# An antibody Fv against a DUF1990 domain-containing protein

This site on a DUF1990 domain-containing protein from Actinomycetota confronts a binder with two kinds of chemistry. Its helices expose leucine, valine and aromatic side chains, while the neighboring loops present backbone groups, hydroxyls and arginines. An antibody must cover the nonpolar surface while compensating for the water it strips from the polar one.

The target sequence is MEVRMGDWLAMSVDDSYQRGLDGALPAWHHRERHSIHVEATPERALAAALEVRAAEMPLVRALFRLRGLRPDSGGTLLEAMRKDGFEHHADGVYVAIGRPWTPSGGLRPAADFAAFDEPGFAKMALEFRAVPERDGSRLETETRVFLTNAAARRRFARYWLVVRPFSGLVRRSWLTAARKRAETRRPRL

The starting Fv is VH: QVHLEESGGGLVKPGGSLRLSCVASGFGGFLLIESWIRQAPGKGLEWLSYIKVFVGIISNADSMKGRFTISRDNARSSLYLQVHSLRVEDTAVYYCARAGGYDPDLGDRSFHWGQGTLVTVSS VL: QSALTQPPSASGTPGQRVTISCSGSSSNIGRNDVHWYQQLPGTAPKLLIYSNNNRASGVPDRFSGSRSGTSASLAISGLRSEDEADYYCAADDEDLDLMVFGTGTKVTVL

In silico complex, binder last:
């Protein structure tokens, strides 16, 4: 298993066991984690995260408009991620296989995601989860990326240097909107 | 819906310049790519350049170096191809294209092509 | 920069099977998926097959694709008159950091 540069990061101190994400992608070369406290049950916090829309994220919406893009105000951010090729894998876990540094994006079906090992790809997994925390819950999001050979690692690393600040902004804004939604609304279940 | 409208083609003499424009609307996700592709008469397709719109990463074909420049005016949602020092072999239909927007019901990644704009380089 | 070679033409009668080869190199088809585009006369190209063998939305199941080594193939079974078009293969090329197209194949229905 080629994860040696990230062995200890793959075993993250505060999230060493994540049944969903650890089952889907236990090894990784890149990881992005964000969390926020939510004064609501874990169930409501998670539901709110999956229902956040671009309209609920003014700073991110403004950034899209500065890029000349107009996200559908009725669509969820999760639907936007699915437009980038993420497929549902398990409860709260979405996965994609591709080459995001390439012109075409190199998408592959992710039906056998865990077993996929063809060289030259990025295996990407995204999770939302919520756990009990004093006076509410801790809403967490994590994305892991495992590169299936050395060439993919180099190409993704260059790509990630450009993308990482934007990804961090979007993720933090997403969690803030989810908190607001969970603390002030009651989504229909 | 993604809509693409190219403009700026026409007849130009060798050594001349043109600026091709593509107005693109619609949302295609965070990994949206916009491209210039050309097709000389009776010949095949050539991918000239792309931009990853959200993050601003650009790649260009070797055939473009020194003569063609891709750029984007984000405020106007417009993709440009500035072409300089035109030669007769640059005569082609120039397409803009967007690659993005995965439809989960259909299970494929959309590619959208404009109608193309003709550049004719001739004395 | 030509990178993918296709036969210039292929033909068949209605109902026949037509195949189109696409030959590349280790920097493109050898490492990357192959896509196929159909270009009807006077129109922009349209995605037909993506990632070697997946049909795009609305594409009949008589179209199929395959990839092996540095080569790929498009097959049209049960050829119909509306299939008369130009067909292009394409793949990302990791040395060029661009997609490269095949030279194109004109399919004629006799």
């Amino acid at each position: 298993m080629e994860v040696r540069m990230g062995d200890w990061l793959a075993m993250s101190v505060d999230d060493s066991y994540q049944r969903g994400l650890d089952g889907a992608l236990p090894a990784w070369h890149h990881r992005e984690r964000h969390s926020i406290h939510v004064e609501a049950t874990p169930e409501r916090a998670l539901a709110a995260a999956l229902e956040v829309r671009a309209a609920e994220m003014p700073l991110v919406r403004a950034l899209f408009r500065l890029r000349g893009l107009r996200p559908d105000s009725g669509g969820t951010l999760l639907e936007a991620m699915r437009k980038d090729g993420f497929e549902h894998h398990a409860d709260g876990v979405y996965v994609a296989i591709g080459r995001p540094w390439t012109p075409s994006g190199g998408l592959r079906p992710a039906a056998d995601f865990a077993a996929f090992d063809e060289p030259g790809f990025a295996k990407m997994a995204l999770e939302f989860r919520a756990v009990p925390e004093r006076d509410g819950s801790r809403l967490e999001t994590e994305t892991r990326v495992f590169l299936t050979n050395a060439a993919a690692r180099r190409r993704f690393a260059r790509y990630w240097l450009v993308v990482r600040p934007f990804s961090g902004l979007v993720r933090r804004s997403w969690l803030t909107a989810a908190r607001k939604r969970a603390e002030t609304r009651r989504p229909r279940l | 819906q993604v809509h693409l409208e190219e403009s700026g083609g026409g007849l130009v003499k060798p050594g001349g310049s043109l600026r091709l424009s593509c107005v693109a609307s619609g949302f295609g996700g965070f990994l949206l790519i916009e491209s210039w592709i050309r097709q000389a008469p009776g010949k095949g397709l050539e991918w000239l350049s792309y931009i990853k719109v959200f993050v601003g990463i650009i790649s260009n074909a070797d055939s473009m170096k020194g003569r063609f420049t891709i750029s984007r005016d984000n405020a106007r949602s417009s993709l440009y191809l500035q072409v300089h020092s035109l030669r007769v072999e640059d005569t082609a239909v120039y397409y803009c294209a967007r690659a993005g927007g995965y439809d989960p019901d259909l299970g494929d990644r959309s590619f959208h092509w404009g109608q193309g704009t003709l550049v004719t380089v001739s004395s | 920069q030509s990178a993918l070679t296709q036969p210039p033409s292929a033909s068949g009668t209605p109902g026949q099977r037509v195949t189109i080869s696409c030959s590349g190199s280790s920097s493109n088809i050898g490492r990357n998926d192959v896509h196929w585009y159909q270009q009807l006369p006077g129109t922009a190209p349209k995605l037909l097959i993506y990632s070697n063998n997946n049909r795009a939305s609305g594409v009949p199941d008589r179209f199929s694709g395959s990839r092996s080594g540095t080569s790929a193939s498009l097959a049209i079974s049960g050829l119909r008159s509306e299939d008369e078009a130009d067909y292009y293969c394409a793949a990302d090329d990791e040395d060029l950091d661009l997609m490269v197209f095949g030279t194109g194949t004109k399919v004629t229905v006799l």

All structures and binding effects here are predicted by a model, and none is an experimental result. Numbering runs sequentially along each chain. Heavy- and light-chain residues carry the prefixes H: and L:, and target residues carry none. Each variant is built on the template, the best design so far.

## CDR-H2 and the helical surface

The first variant combines H:K52M and H:V55P in CDR-H2 with L:N32H in CDR-L1, and predicted binding is essentially unchanged. H:Met52 gives up the lysine's hydrogen bonds to the Pro100 and Thr102 backbone but still lies against Trp101 and Tyr159. H:Pro55 trades Phe166 for Val162, and L:His32 keeps a hydrogen bond to Arg99. The starting design remains the template.

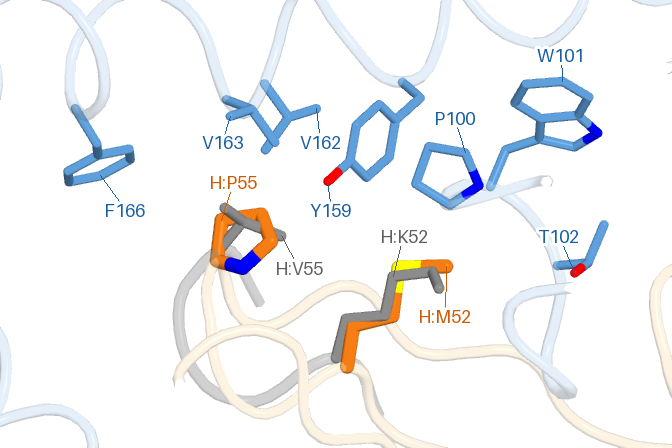
H:K52M and H:V55P near Trp101, Tyr159, Val163 and Phe166, with old side chains gray, new ones orange and target residues blue. Throughout, dashed lines are the polar contacts of just the one model drawn; only those that persist from model to model count as bonds in the text.

With H:L31Y in CDR-H1, H:F54I in CDR-H2 and L:D92Y in CDR-L3, predicted binding is reduced. H:Ile54 retains Phe64 but loses Leu63 and Phe166, H:Tyr31 loses a backbone hydrogen bond to Asp84, and L:Tyr92 lacks the aspartate's hydrogen bonds to Thr102 and Ser104. Any of these losses could contribute.

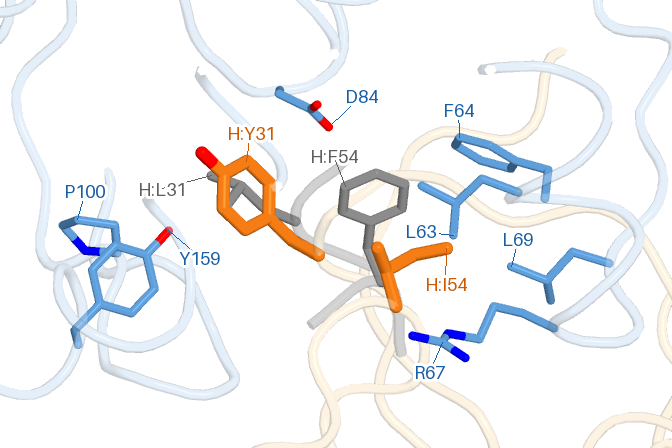
H:F54I and H:L31Y with Leu63, Phe64, Arg67 and Asp84.

The combination of H:K52M, H:F54L and L:N32S is computed to be favorable and becomes the template. Methionine again offers an uncharged, flexible chain to the rings of Trp101 and Tyr159. H:Leu54 covers Leu63 and Phe64 without reaching Phe166, and L:Ser32 preserves the bond to Arg99. The contacts, mostly losses, do not explain the gain, though avoiding burial of a lysine charge might.

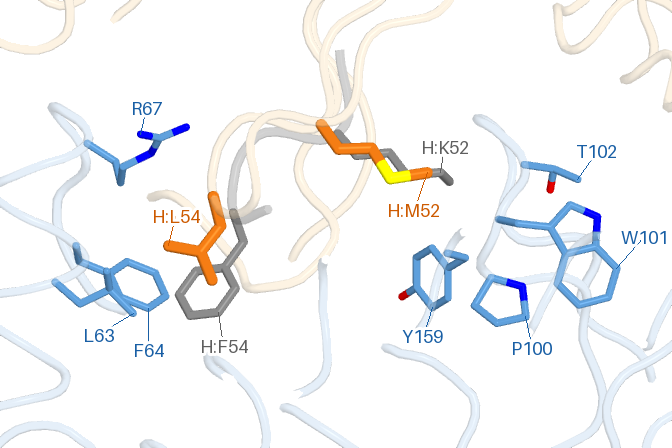
H:F54L and H:K52M with Leu63, Phe64, Trp101 and Tyr159.

Adding H:I33V in CDR-H1, the reversion H:L54F and H:A99K in CDR-H3 is expected to enhance affinity, and all three are carried forward. The restored ring spans Leu63, Phe64, Phe166 and Val170, plausibly filling this nonpolar surface better than leucine. H:Lys99 reaches Ser104, where alanine made no lasting contact, and H:Val33 stays on Pro103. Their contributions cannot be separated.

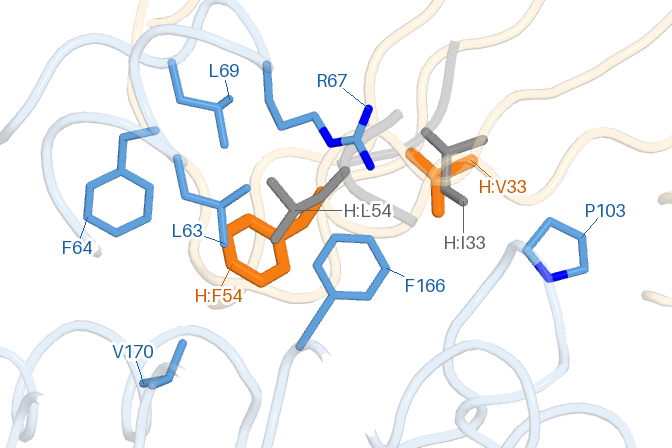
H:L54F and H:I33V with Leu63, Phe64, Pro103, Phe166 and Val170.

A variant with H:M52K, H:D108N in CDR-H3 and L:R31S in CDR-L1 is predicted to bind more weakly. Lysine recovers its bonds to the Pro100 and Thr102 backbone but loses methionine's packing against Trp101. H:Asn108 gains contact with Leu107, and L:Ser31 keeps the backbone bond to Arg99. One reading is that the lysine's hydrogen bonds do not repay its desolvation.

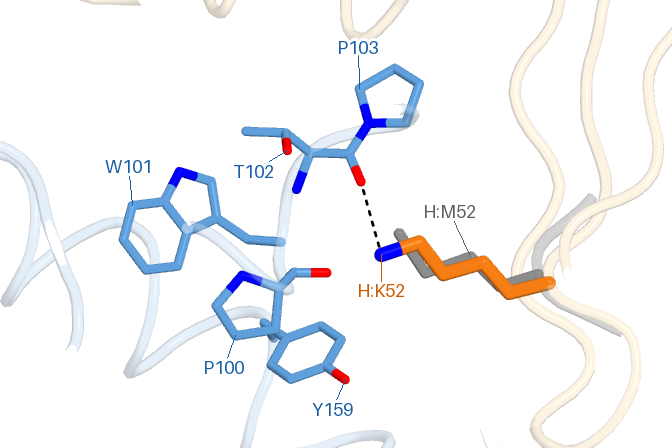
H:M52K beside Pro100, Trp101, Thr102 and Tyr159.

## CDR-L3 and the heavy-chain hydrophobic contacts

Pairing H:V55P with L:E94D in CDR-L3 is computed to be unfavorable. The shorter acid keeps the salt bridges to Arg99 and Arg155 but drops a hydrogen bond to Trp101. Proline again abandons Phe166, and both H:Phe30 and H:Phe54 lose Val170. Looser hydrophobic packing may be responsible, although the same proline was tolerated among different substitutions in the first variant.

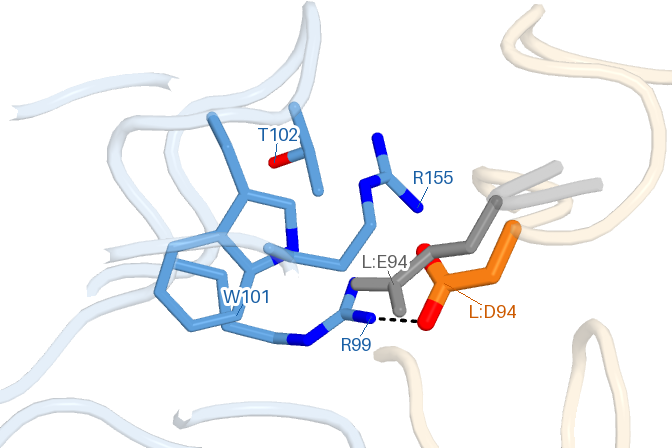
L:E94D with Arg99, Trp101 and Arg155.

Predicted binding is greatly reduced by H:L31P, H:V55A and L:D92S together. The variant cannot be placed reliably on the target, so only the old contacts guide interpretation. Proline lacks the amide hydrogen that H:Leu31 probably donates to Asp84, alanine offers less surface to Val163 and Phe166, and serine may not reproduce the carboxylate's bonds to Thr102 and Ser104.

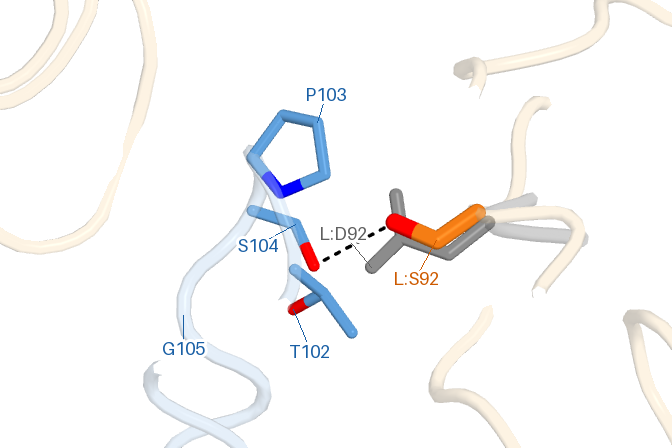
L:D92S beside Thr102, Pro103 and Ser104.

H:F27M in CDR-H1, with H:Y50E and H:F54S in CDR-H2, is expected to reduce affinity sharply. Again the modelled placement is too uncertain to read. In the template these rings rest on Ala80, Pro103 and the patch around Phe64, respectively. Removing them all, and putting polar groups opposite nonpolar surface, probably sacrifices much hydrophobic burial.

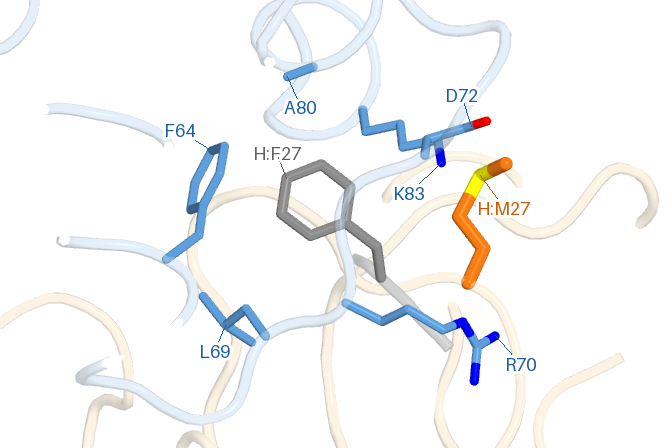
H:F27M near Phe64, Arg70 and Ala80, with the variant laid onto the template's pose.

The variant carrying H:Y50V, H:I57Y and H:D108L is predicted to bind much more weakly. H:Val50 still meets Pro103, but H:Tyr57 loses the isoleucine's hold on Tyr159 and Val162, and H:Leu108 only grazes Leu107. H:Phe30 also leaves Leu77, Met81 and Val170. Reshaping CDR-H2 thus appears to disturb packing beyond the loop itself.

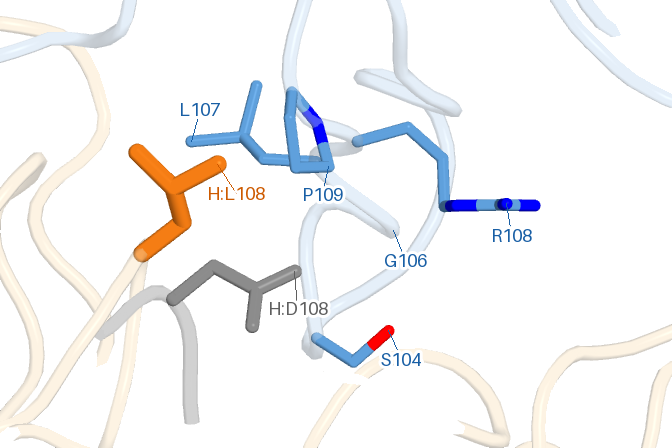
H:D108L near Ser104, Leu107 and Arg108.

Combining H:G56M in CDR-H2 with L:D92F and L:D97S in CDR-L3 is computed to be strongly unfavorable. H:Met56, like glycine, only brushes Arg67, and L:Ser97 loses a marginal contact with Arg155. L:Phe92 lies against Thr102 and Pro103 but cannot replace the aspartate's hydrogen bonds, which may leave the target's hydroxyls covered yet unsatisfied. CDR-H1 also loses its backbone bonds to Asp84.

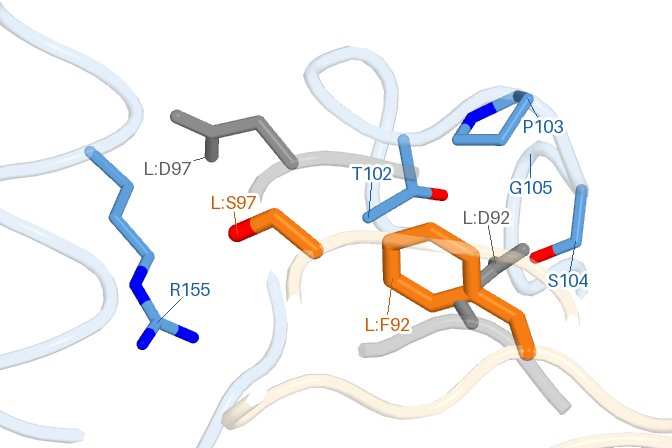
L:D92F and L:D97S with Thr102, Pro103, Ser104 and Arg155.

## CDR-H3 and CDR-L3 around the Arg99–Ser104 loop

With H:D108S and L:E94D, predicted binding is about the same, and the template stands. Neither residue at H:108 makes a lasting contact. L:Asp94 keeps both arginine salt bridges while losing the Trp101 bond, which suggests that this bond is dispensable. CDR-H1 exchanges its backbone bonds to Asp84 for one between H:Gly28 and Arg70.

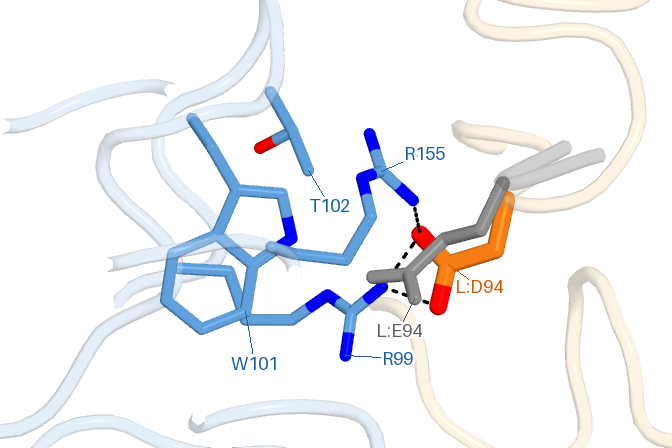
L:E94D among Arg99, Trp101, Thr102 and Arg155.

When H:S110F in CDR-H3 accompanies L:E94D, predicted binding is improved, and both enter the template. H:Phe110 settles against Ser104, which the serine did not steadily reach, while L:Asp94 behaves as before. In CDR-H1, H:Phe27 and H:Gly28 engage Arg70 and H:Leu32 meets Leu69. Since L:E94D brought no gain in its other pairings, the new ring is the likelier cause, though it is never tested alone.

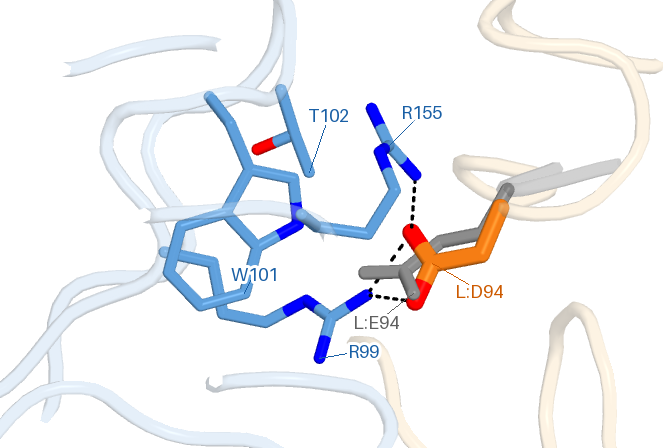
L:E94D shown with Arg99, Trp101 and Arg155.

H:F110M, L:D92Y and L:D97G together are expected to reduce affinity greatly. H:Met110 loses Ser104, and L:Gly97 forfeits the salt bridge that L:Asp97 makes with Arg155 in this template. L:Tyr92 contacts Trp101, Thr102 and Pro103 without the aspartate's hydrogen bonds. Its extra bulk apparently cannot make up for these losses.

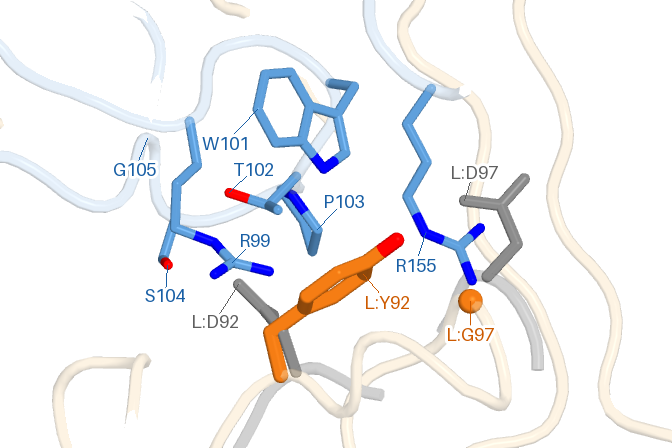
L:D92Y and L:D97G with Trp101, Thr102, Ser104 and Arg155.

A variant with H:F30V in CDR-H1, H:F110T and L:D94W is predicted to bind far more weakly. H:Val30 retains Phe64 but falls short of Leu77 and Val170, and H:Thr110 loses Ser104. L:Trp94 lies against Arg99, Gly120 and Phe121 at the expense of both salt bridges. Packing and charge pairing suffer together, so neither can be singled out.

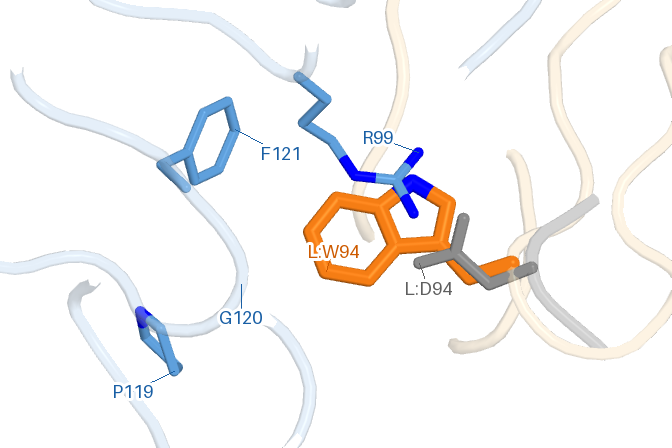
L:D94W near Arg99, Gly120 and Phe121, with the template laid onto the new pose.

For H:G28Q in CDR-H1 with L:D92L, predicted binding is greatly reduced. The Fv shifts on the target, H:Gln28 loses the backbone bond to Arg70, and H:Phe30 leaves Leu77 and Val170. Leucine resembles aspartate in shape but cannot hydrogen-bond to Thr102 or Ser104 through its side chain. That loss may matter, as may the loss of glycine's backbone freedom.

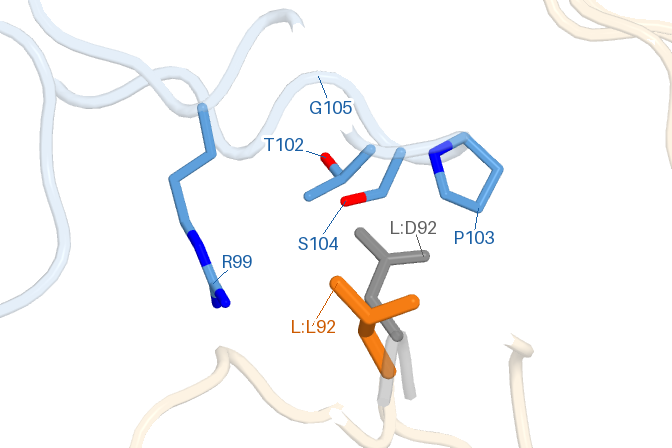
L:D92L beside Thr102, Pro103 and Ser104.

## The whole interface

The best design carries H:I33V, H:K52M, H:A99K, H:S110F, L:N32S and L:E94D. It is predicted to bind much more tightly than the starting Fv, and its interface is modelled with confidence.

Its sequence is VH: QVHLEESGGGLVKPGGSLRLSCVASGFGGFLLVESWIRQAPGKGLEWLSYIMVFVGIISNADSMKGRFTISRDNARSSLYLQVHSLRVEDTAVYYCARKGGYDPDLGDRFFHWGQGTLVTVSS VL: QSALTQPPSASGTPGQRVTISCSGSSSNIGRSDVHWYQQLPGTAPKLLIYSNNNRASGVPDRFSGSRSGTSASLAISGLRSEDEADYYCAADDDDLDLMVFGTGTKVTVL

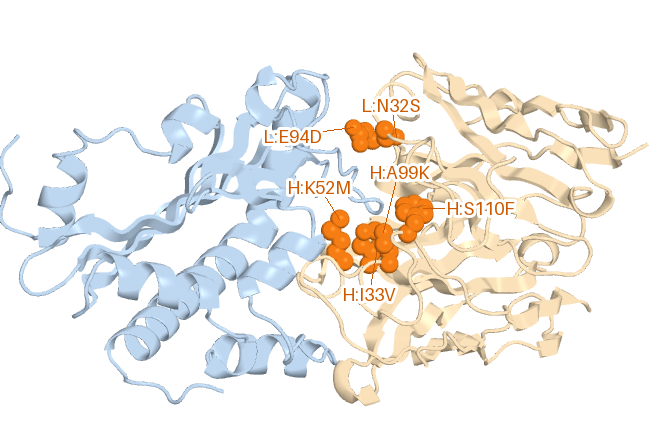
The final complex, with the target pale blue, the binder pale orange and side chains that differ from the start as orange spheres.

On the helical surface, the predictions favor large nonpolar side chains: H:Phe30 against Phe64, Leu77 and Val170, and H:Phe54 against Leu63, Phe64 and Phe166, although leucine at H:54 also appears in a favorable variant. Beside them, they favor branched aliphatic residues at H:55 and H:57, and methionine over lysine at H:52. Around Pro103 and Ser104, they favor packing from H:Val33, H:Tyr50, H:Lys99 and H:Phe110.

From the light chain, the predictions favor carboxylates: L:Asp92 for the Thr102 and Ser104 hydroxyls, either acid at L:94 for Arg99 and Arg155, and L:Asp97 for Arg155. These preferences are inferred from combined substitutions. They argue against small or polar replacements for the heavy-chain aromatics, and most consistently against replacing L:Asp92, since every variant that does so is predicted to bind more weakly.